A surface that mixes exposed hydrophobic side chains with charged ones poses a double problem: a binder must cover the nonpolar patches while offering a partner to each polar group it takes out of water. The target here, a topology modulation protein from Bacilli, presents such a surface, built largely from helices and loops, and the binder is a nanobody.

Target sequence: MRKIILIGSGGSGKSTLARAMGKKLGYPVDHLDTLLWRPNWEAVSREEQRQIQHMLTSRDTWIIDGNYGGTLDLRIKAADTIIFLDLPRTICLYRALKRTWRYRKTGRPDMAADCPEKLSFDFLKWIWRFPIDKRPSILSTLKATSDKQIIHLTSRRAVKQFLQSLPEA

Starting nanobody: QVQLQESGGGLVQSGGSLRLSCAASRNISSLNLMGWYRQAPGNQRELVASILRSGLEVYVDSVKGRFTISRDIAENTVYLQMNSLNPEDTAVYYCKGLLTVLFSPFLYWGKGTQVTVSS

The structures and outcomes that follow are all computed predictions, with no binding measurements behind them. Residues are numbered sequentially along each chain, not by an antibody scheme. Each variant is made from, and compared with, the best design so far, called the reference, which at first is the starting nanobody.

The first variant combines Ser54Tyr in CDR2 with Pro105Ile in CDR3 and is predicted to destabilize the complex greatly. Ser54 only grazes the target's Asp30, as Pro105 does its Trp37 and Ala43, and afterward the nanobody cannot be placed reliably. Added bulk or the loss of proline's backbone restraint could be responsible, but the two replacements cannot be separated.

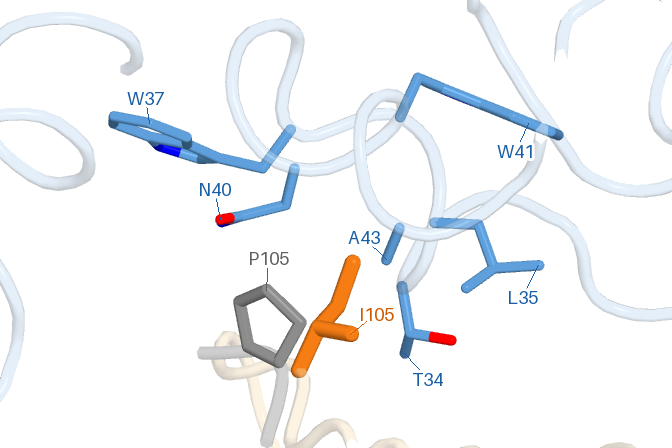
Pro105Ile near target Trp37, Asn40 and Ala43, with the old side chain in gray, the new one in orange and target residues in blue. Dashes in these pictures mark polar contacts in a single prediction; some don't hold up in repeat predictions, and the text doesn't count them.

Leu56Val in CDR2, together with Leu99Lys in CDR3, is predicted to stabilize the complex, and this variant becomes the reference. Leu56 lies against the target's helical Met55 and Leu56, whereas the shorter valine keeps only the latter. Position 99 has no lasting contact before or after, and binder Leu98 leaves target Ala43. The contacts do not explain the gain.

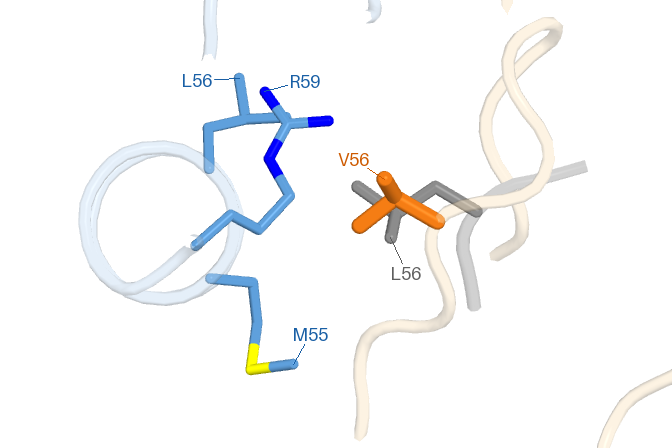
Leu56Val beside target Met55, Leu56 and Arg59.

With Leu33Ile in CDR1 and Phe103Gly and Ser104Leu in CDR3, the prediction is a large destabilization. In the reference, Leu33 meets target Leu35 and Glu48, Phe103 covers target Asp33, Trp37 and Phe123, and Ser104 just reaches target Leu119. The variant has no dependable docked structure, so the damage cannot be traced to one replacement.

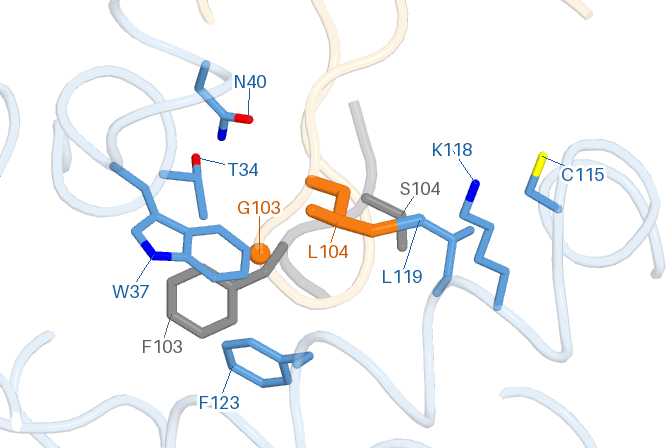
Phe103Gly and Ser104Leu near target Trp37, Leu119 and Phe123.

Val56Phe, Phe103Val and Leu107Lys together are also predicted to destabilize the complex severely. They alter three packing sites at once: position 56 against target Leu56, position 103 against the aromatic patch of target Trp37 and Phe123, and CDR3 position 107 against target Glu42 and Ala43. A lysine near a glutamate looks attractive on paper, but no credible binding arrangement emerges to support that pairing.

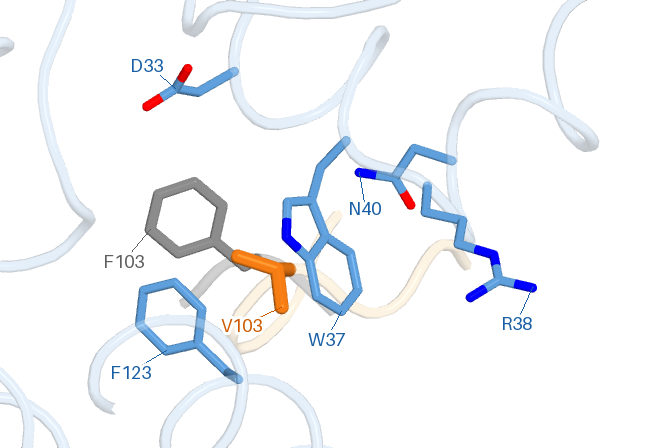
Phe103Val near target Asp33, Trp37 and Phe123.

Phe103Gly alone leaves predicted stability about the same, and the reference stays. The ring's packing disappears, and glycine only skims target Trp41 and Phe123. New contacts may compensate: binder Gln1, Arg26 and Asn32 reach target Asp114, Asp110 and Thr34, respectively. Removing this ring is therefore not enough to account for the earlier triple replacement that included Phe103Gly.

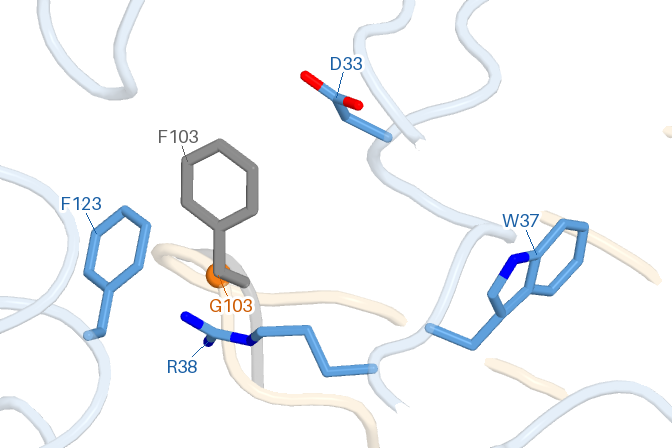
Phe103Gly with target Asp33, Trp37, Arg38 and Phe123.

Phe106Tyr, in CDR3, is likewise predicted to be neutral and is not kept. Phenylalanine rests on target Met111 and Asp114, while tyrosine holds no consistent contact. Binder Leu98 regains target Ala43 as binder Ser50 loses its packing against target Glu48, suggesting a roughly even trade.

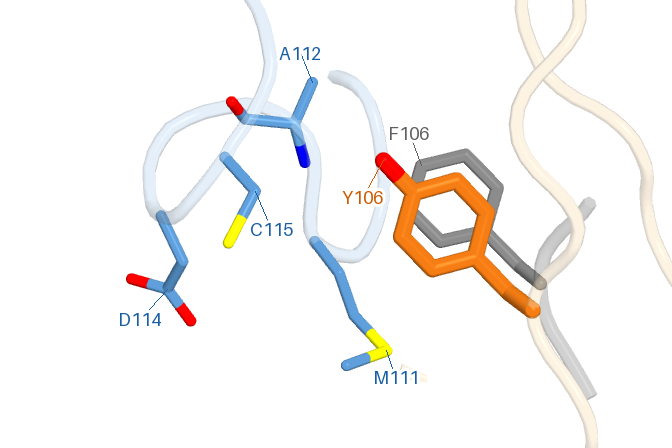
Phe106Tyr near target Met111, Asp114 and Cys115.

Glu57Ile, in CDR2, makes no appreciable difference to predicted stability and is also set aside. Either side chain merely brushes target Met55, so the added hydrophobic surface probably has little to bury itself against. Small gains elsewhere, including binder Val56 reaching that methionine, do not tip the balance.

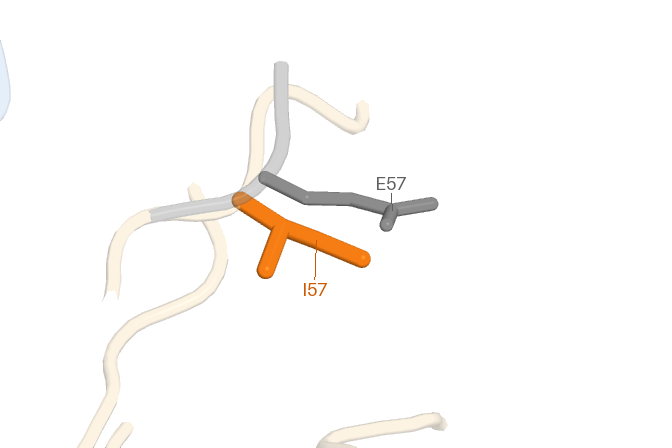
Glu57Ile, with no target residue near enough to be drawn.

Lys96Arg, at the base of CDR3, is predicted to stabilize the complex and is carried forward. Lysine forms a salt bridge with target Glu48 and a hydrogen bond to the backbone of target Ala43; arginine keeps only the bridge. Meanwhile, binder Leu33 and Val56 gain packing against target Ile52 and Met55, and the backbone of binder Tyr59 bonds to target Gln51, although binder Phe106 leaves target Asp114. Arginine's longer reach and broad guanidinium group may preserve the charge pair while letting the nanobody settle better along this helix.

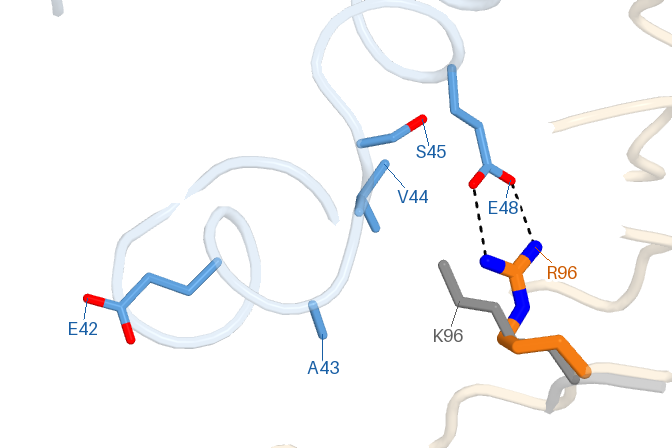
Lys96Arg beside target Ala43, Ser45 and Glu48.

The pair Leu33Met and Thr100Gln is predicted to destabilize the complex. Methionine keeps target Ile52 but exchanges target Leu35 for Val44. In CDR3, glutamine still touches target Thr34 but lacks threonine's hydrogen bond to its backbone, perhaps because its polar group sits too far out. The new Tyr59 bond also goes, as does a salt bridge from binder Asp61 to target Arg50. Either replacement could be responsible.

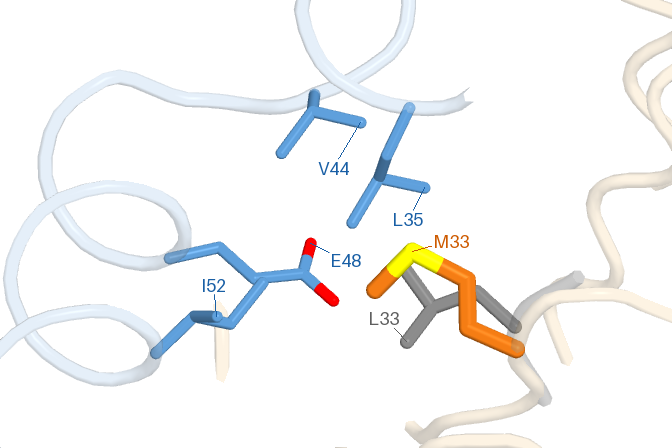
Leu33Met among target Leu35, Val44, Glu48 and Ile52.

Ser30Asp, Arg53His and Leu102Pro, one in each CDR, are together predicted to stabilize the complex, and all three enter the reference. The nanobody shifts on its target. Where Leu102 lay against target Thr100 and Tyr103, proline meets target Thr34, Trp37 and Phe123, a plausible fit because proline stiffens a loop and packs well against aromatic rings. Position 53 remains without a regular partner. Binder Asp30 sits near the like charge of target Asp114, normally a penalty, but binder Arg26 gains a salt bridge to that same residue. Binder Thr100 now uses its own backbone to bond to target Thr34, while the binder's Asp61 bridge is lost. No single replacement can take the credit.

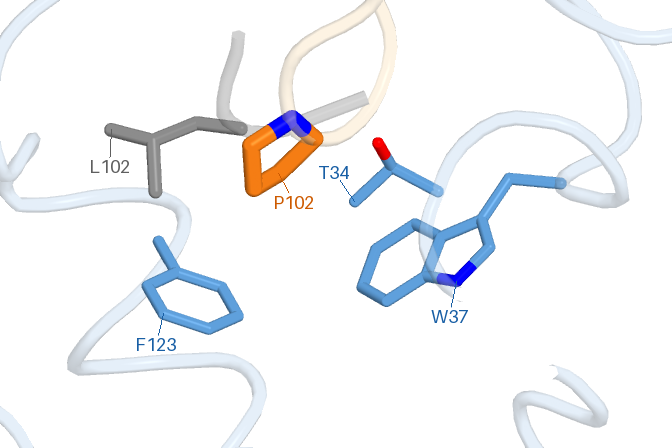
Leu102Pro with target Thr34, Trp37 and Phe123, the old binder superimposed on the new pose.

For Ser29Ala with Phe103Ile, the prediction is a less stable complex. Position 29, in CDR1, has no persistent contact in either form. Phe103 now lies against target Trp37 and Trp126, whereas isoleucine meets target Asp122, a poorer chemical match for a hydrocarbon. Binder Pro102 and the backbone of binder Thr100 also lose contacts with target Thr34. The ring may help seat CDR3 in the shifted pose, though this pair does not isolate its effect.

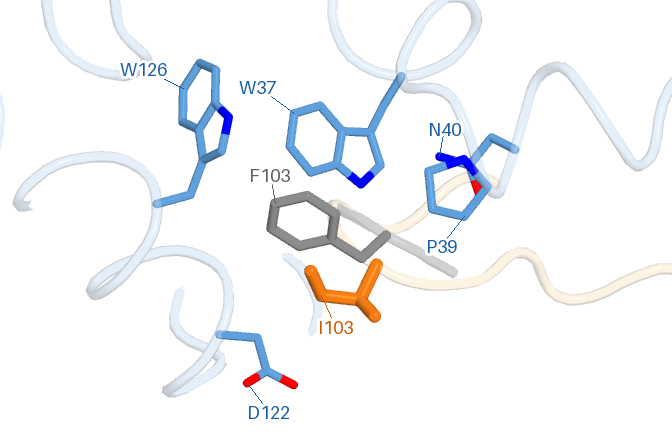
Phe103Ile near target Trp37, Asp122 and Trp126.

Ser54His, Tyr59Arg and Thr100Phe are predicted to destabilize the complex sharply. In the reference, Ser54 hydrogen-bonds to the target's Asp30, and Tyr59 lightly touches its Gln51. Thr100 nestles among target Thr34, Leu35 and Asn40, bonding to Thr34 and to the backbone of Leu35. Phenylalanine is much larger and has no hydroxyl, which makes it a reasonable suspect, but the variant yields no trustworthy pose to inspect.

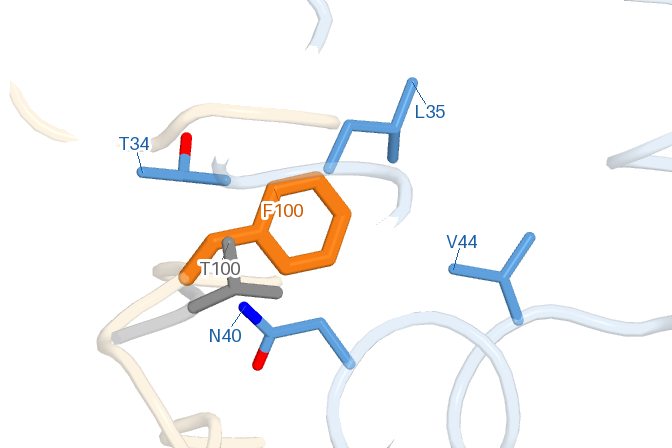
Thr100Phe among target Thr34, Leu35, Asn40 and Val44.

Combining Lys99Arg with Phe103Tyr is predicted to destabilize the complex. Arginine trades lysine's contact with target Cys115 for packing against target Met111 and a salt bridge to Asp114. Tyrosine leaves the two target tryptophans for target Ala96, Leu119 and Phe123. Binder Thr100 meanwhile loses its backbone hydrogen bond to target Thr34 and much of its packing. A new salt bridge apparently need not repay disturbance to the rest of a loop.

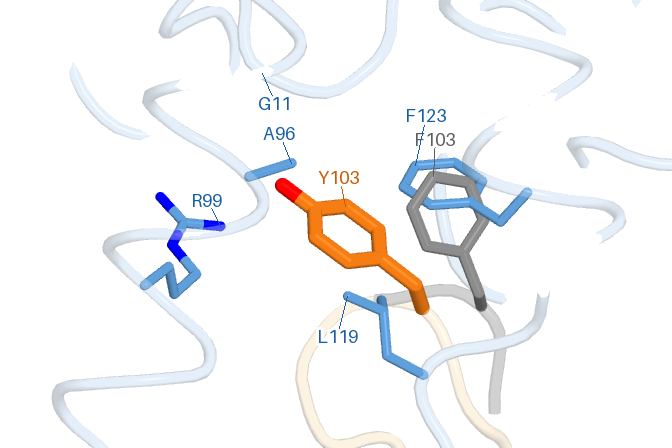
Phe103Tyr near target Ala96, Leu119 and Phe123, the old binder superimposed on the new pose.

Leu52Phe in CDR2 and Leu98Trp in CDR3 bring a large predicted destabilization. Leu52 fits against target Ile52 and Leu56, while Leu98 makes only glancing contact with target Leu35 and Val44. With both enlarged, no convincing placement is found, possibly because the rigid rings need more room than these sites offer.

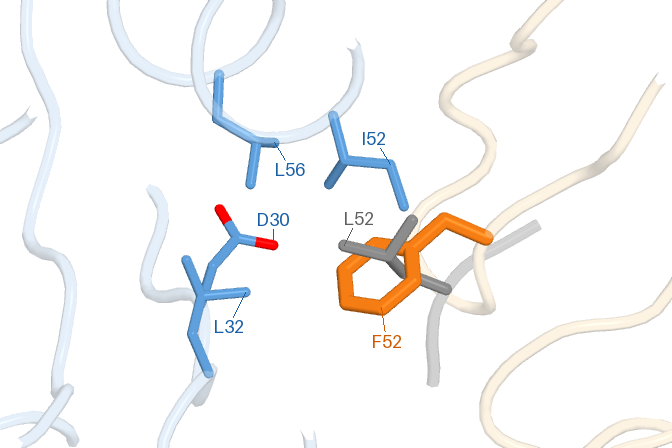
Leu52Phe near target Leu32, Ile52 and Leu56.

Thr100Met, on its own, is predicted to destabilize the complex. Methionine packs against the same target residues, Thr34, Leu35 and Asn40, but the hydrogen bonds at this position vanish. Binder Arg26 also loses its salt bridge, and binder Pro102 its contact with target Trp37. Since the local packing partners survive, the likely lesson is that threonine's polar bonds matter.

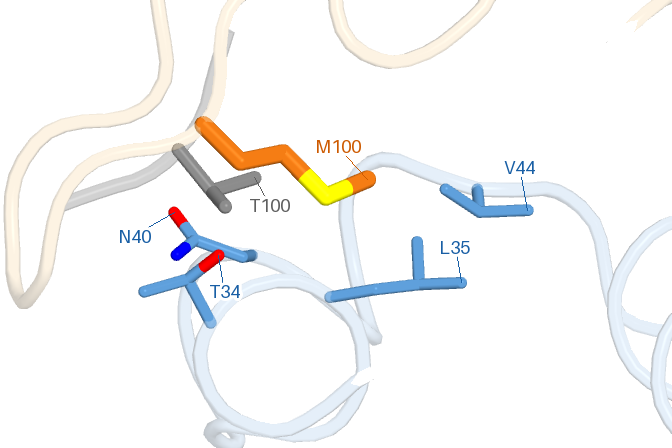
Thr100Met with target Thr34, Leu35, Asn40 and Val44.

The single replacement Leu98Phe is predicted to destabilize the complex strongly. The ring packs against target Leu35 and Val44, which leucine scarcely reaches. Yet the Arg26 salt bridge breaks, and the binder's framework residues Tyr37 and Leu47 lose packing against target Ser45 and Glu47. The ring may act as a wedge, improving its own contacts at the expense of the wider interface, which would also fit the variant containing Leu98Trp.

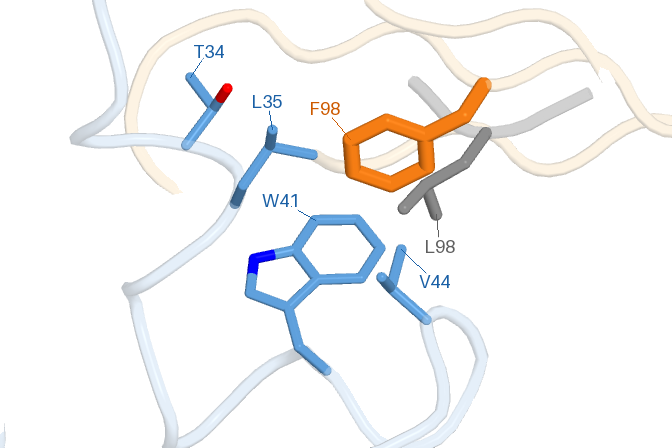
Leu98Phe near target Leu35, Trp41 and Val44.

For Asp30Gln, Ser104Pro and Leu107Ile together, a large destabilization is predicted. Glutamine removes the like charge near target Asp114, and isoleucine firms up a faint contact with target Ala43. However, the backbone hydrogen bond from Ser104 to target Asn40 is lost, the nanobody shifts, and binder Leu33, Tyr37 and Ser50 all lose packing. Proline, which restricts the backbone and has no amide hydrogen, is a plausible but unproven cause.

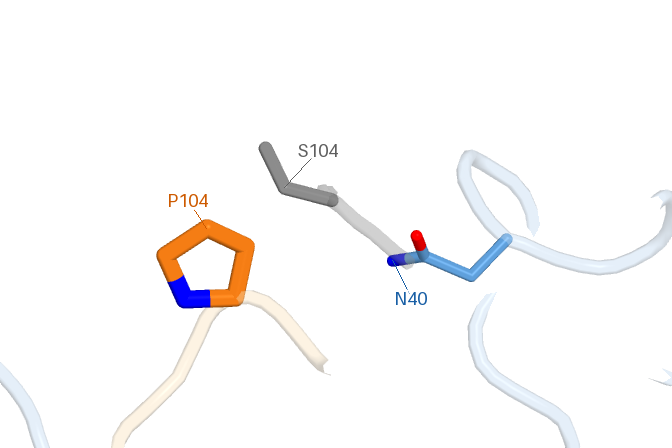
Ser104Pro beside target Asn40.

Thr100Arg alone is predicted to destabilize the complex greatly. Of threonine's network, only packing against target Thr34 remains. The pose moves, binder Val101 loses its backbone bond to target Asn40, and binder Pro102 leaves target Thr34; new contacts from binder Asn32 and Phe103 do not make up for this. A long, charged side chain seems ill suited to this compact site.

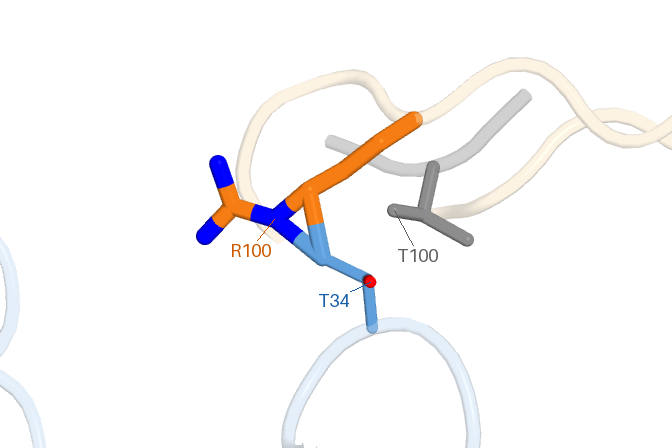
Thr100Arg beside target Thr34, the old binder superimposed on the new pose.

The best design overall carries Ser30Asp, Arg53His, Leu56Val, Lys96Arg, Leu99Lys and Leu102Pro. It is predicted to form a far more stable complex than the starting nanobody, although confidence in its modelled interface is only moderate.

Final nanobody: QVQLQESGGGLVQSGGSLRLSCAASRNISDLNLMGWYRQAPGNQRELVASILHSGVEVYVDSVKGRFTISRDIAENTVYLQMNSLNPEDTAVYYCRGLKTVPFSPFLYWGKGTQVTVSS

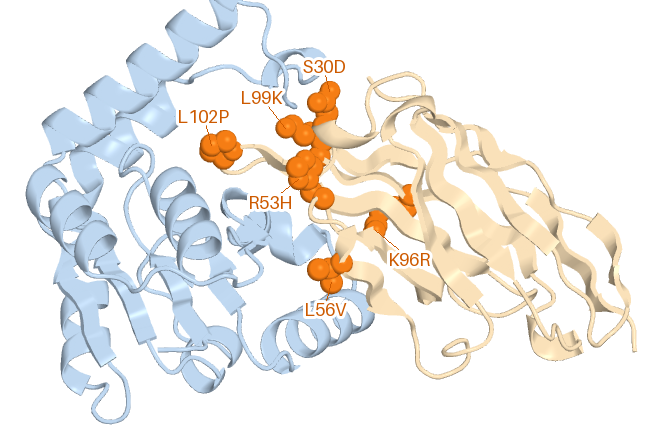
The whole final complex, with the target in pale blue, the binder in pale orange and side chains that differ from the start as orange spheres.

Against this target, the predictions favor a binder that surrounds target Glu48 with polar partners: hydroxyls from Tyr37 and Ser50, and a positive charge at position 96, where arginine does better than lysine. Alongside them, the binder's aliphatic Leu33, Leu52, Val56 and Val58 cover the helical patch of target Ile52, Met55 and Leu56. At the edges, binder Arg26 pairs with target Asp114, and binder Ser54 with target Asp30.

In CDR3, the predictions favor a small, hydrogen-bonding threonine at position 100 and a backbone able to bond to target Asn40 at positions 101 and 104. Proline at 102 and phenylalanine at 103 suit the target's aromatic patch in the final pose, though the evidence for both comes from combined replacements. The things to avoid are long or bulky side chains at binder position 100, aromatic rings at 98 and, less certainly, proline at 104, along with any local gain in contact that loosens the rest of the interface.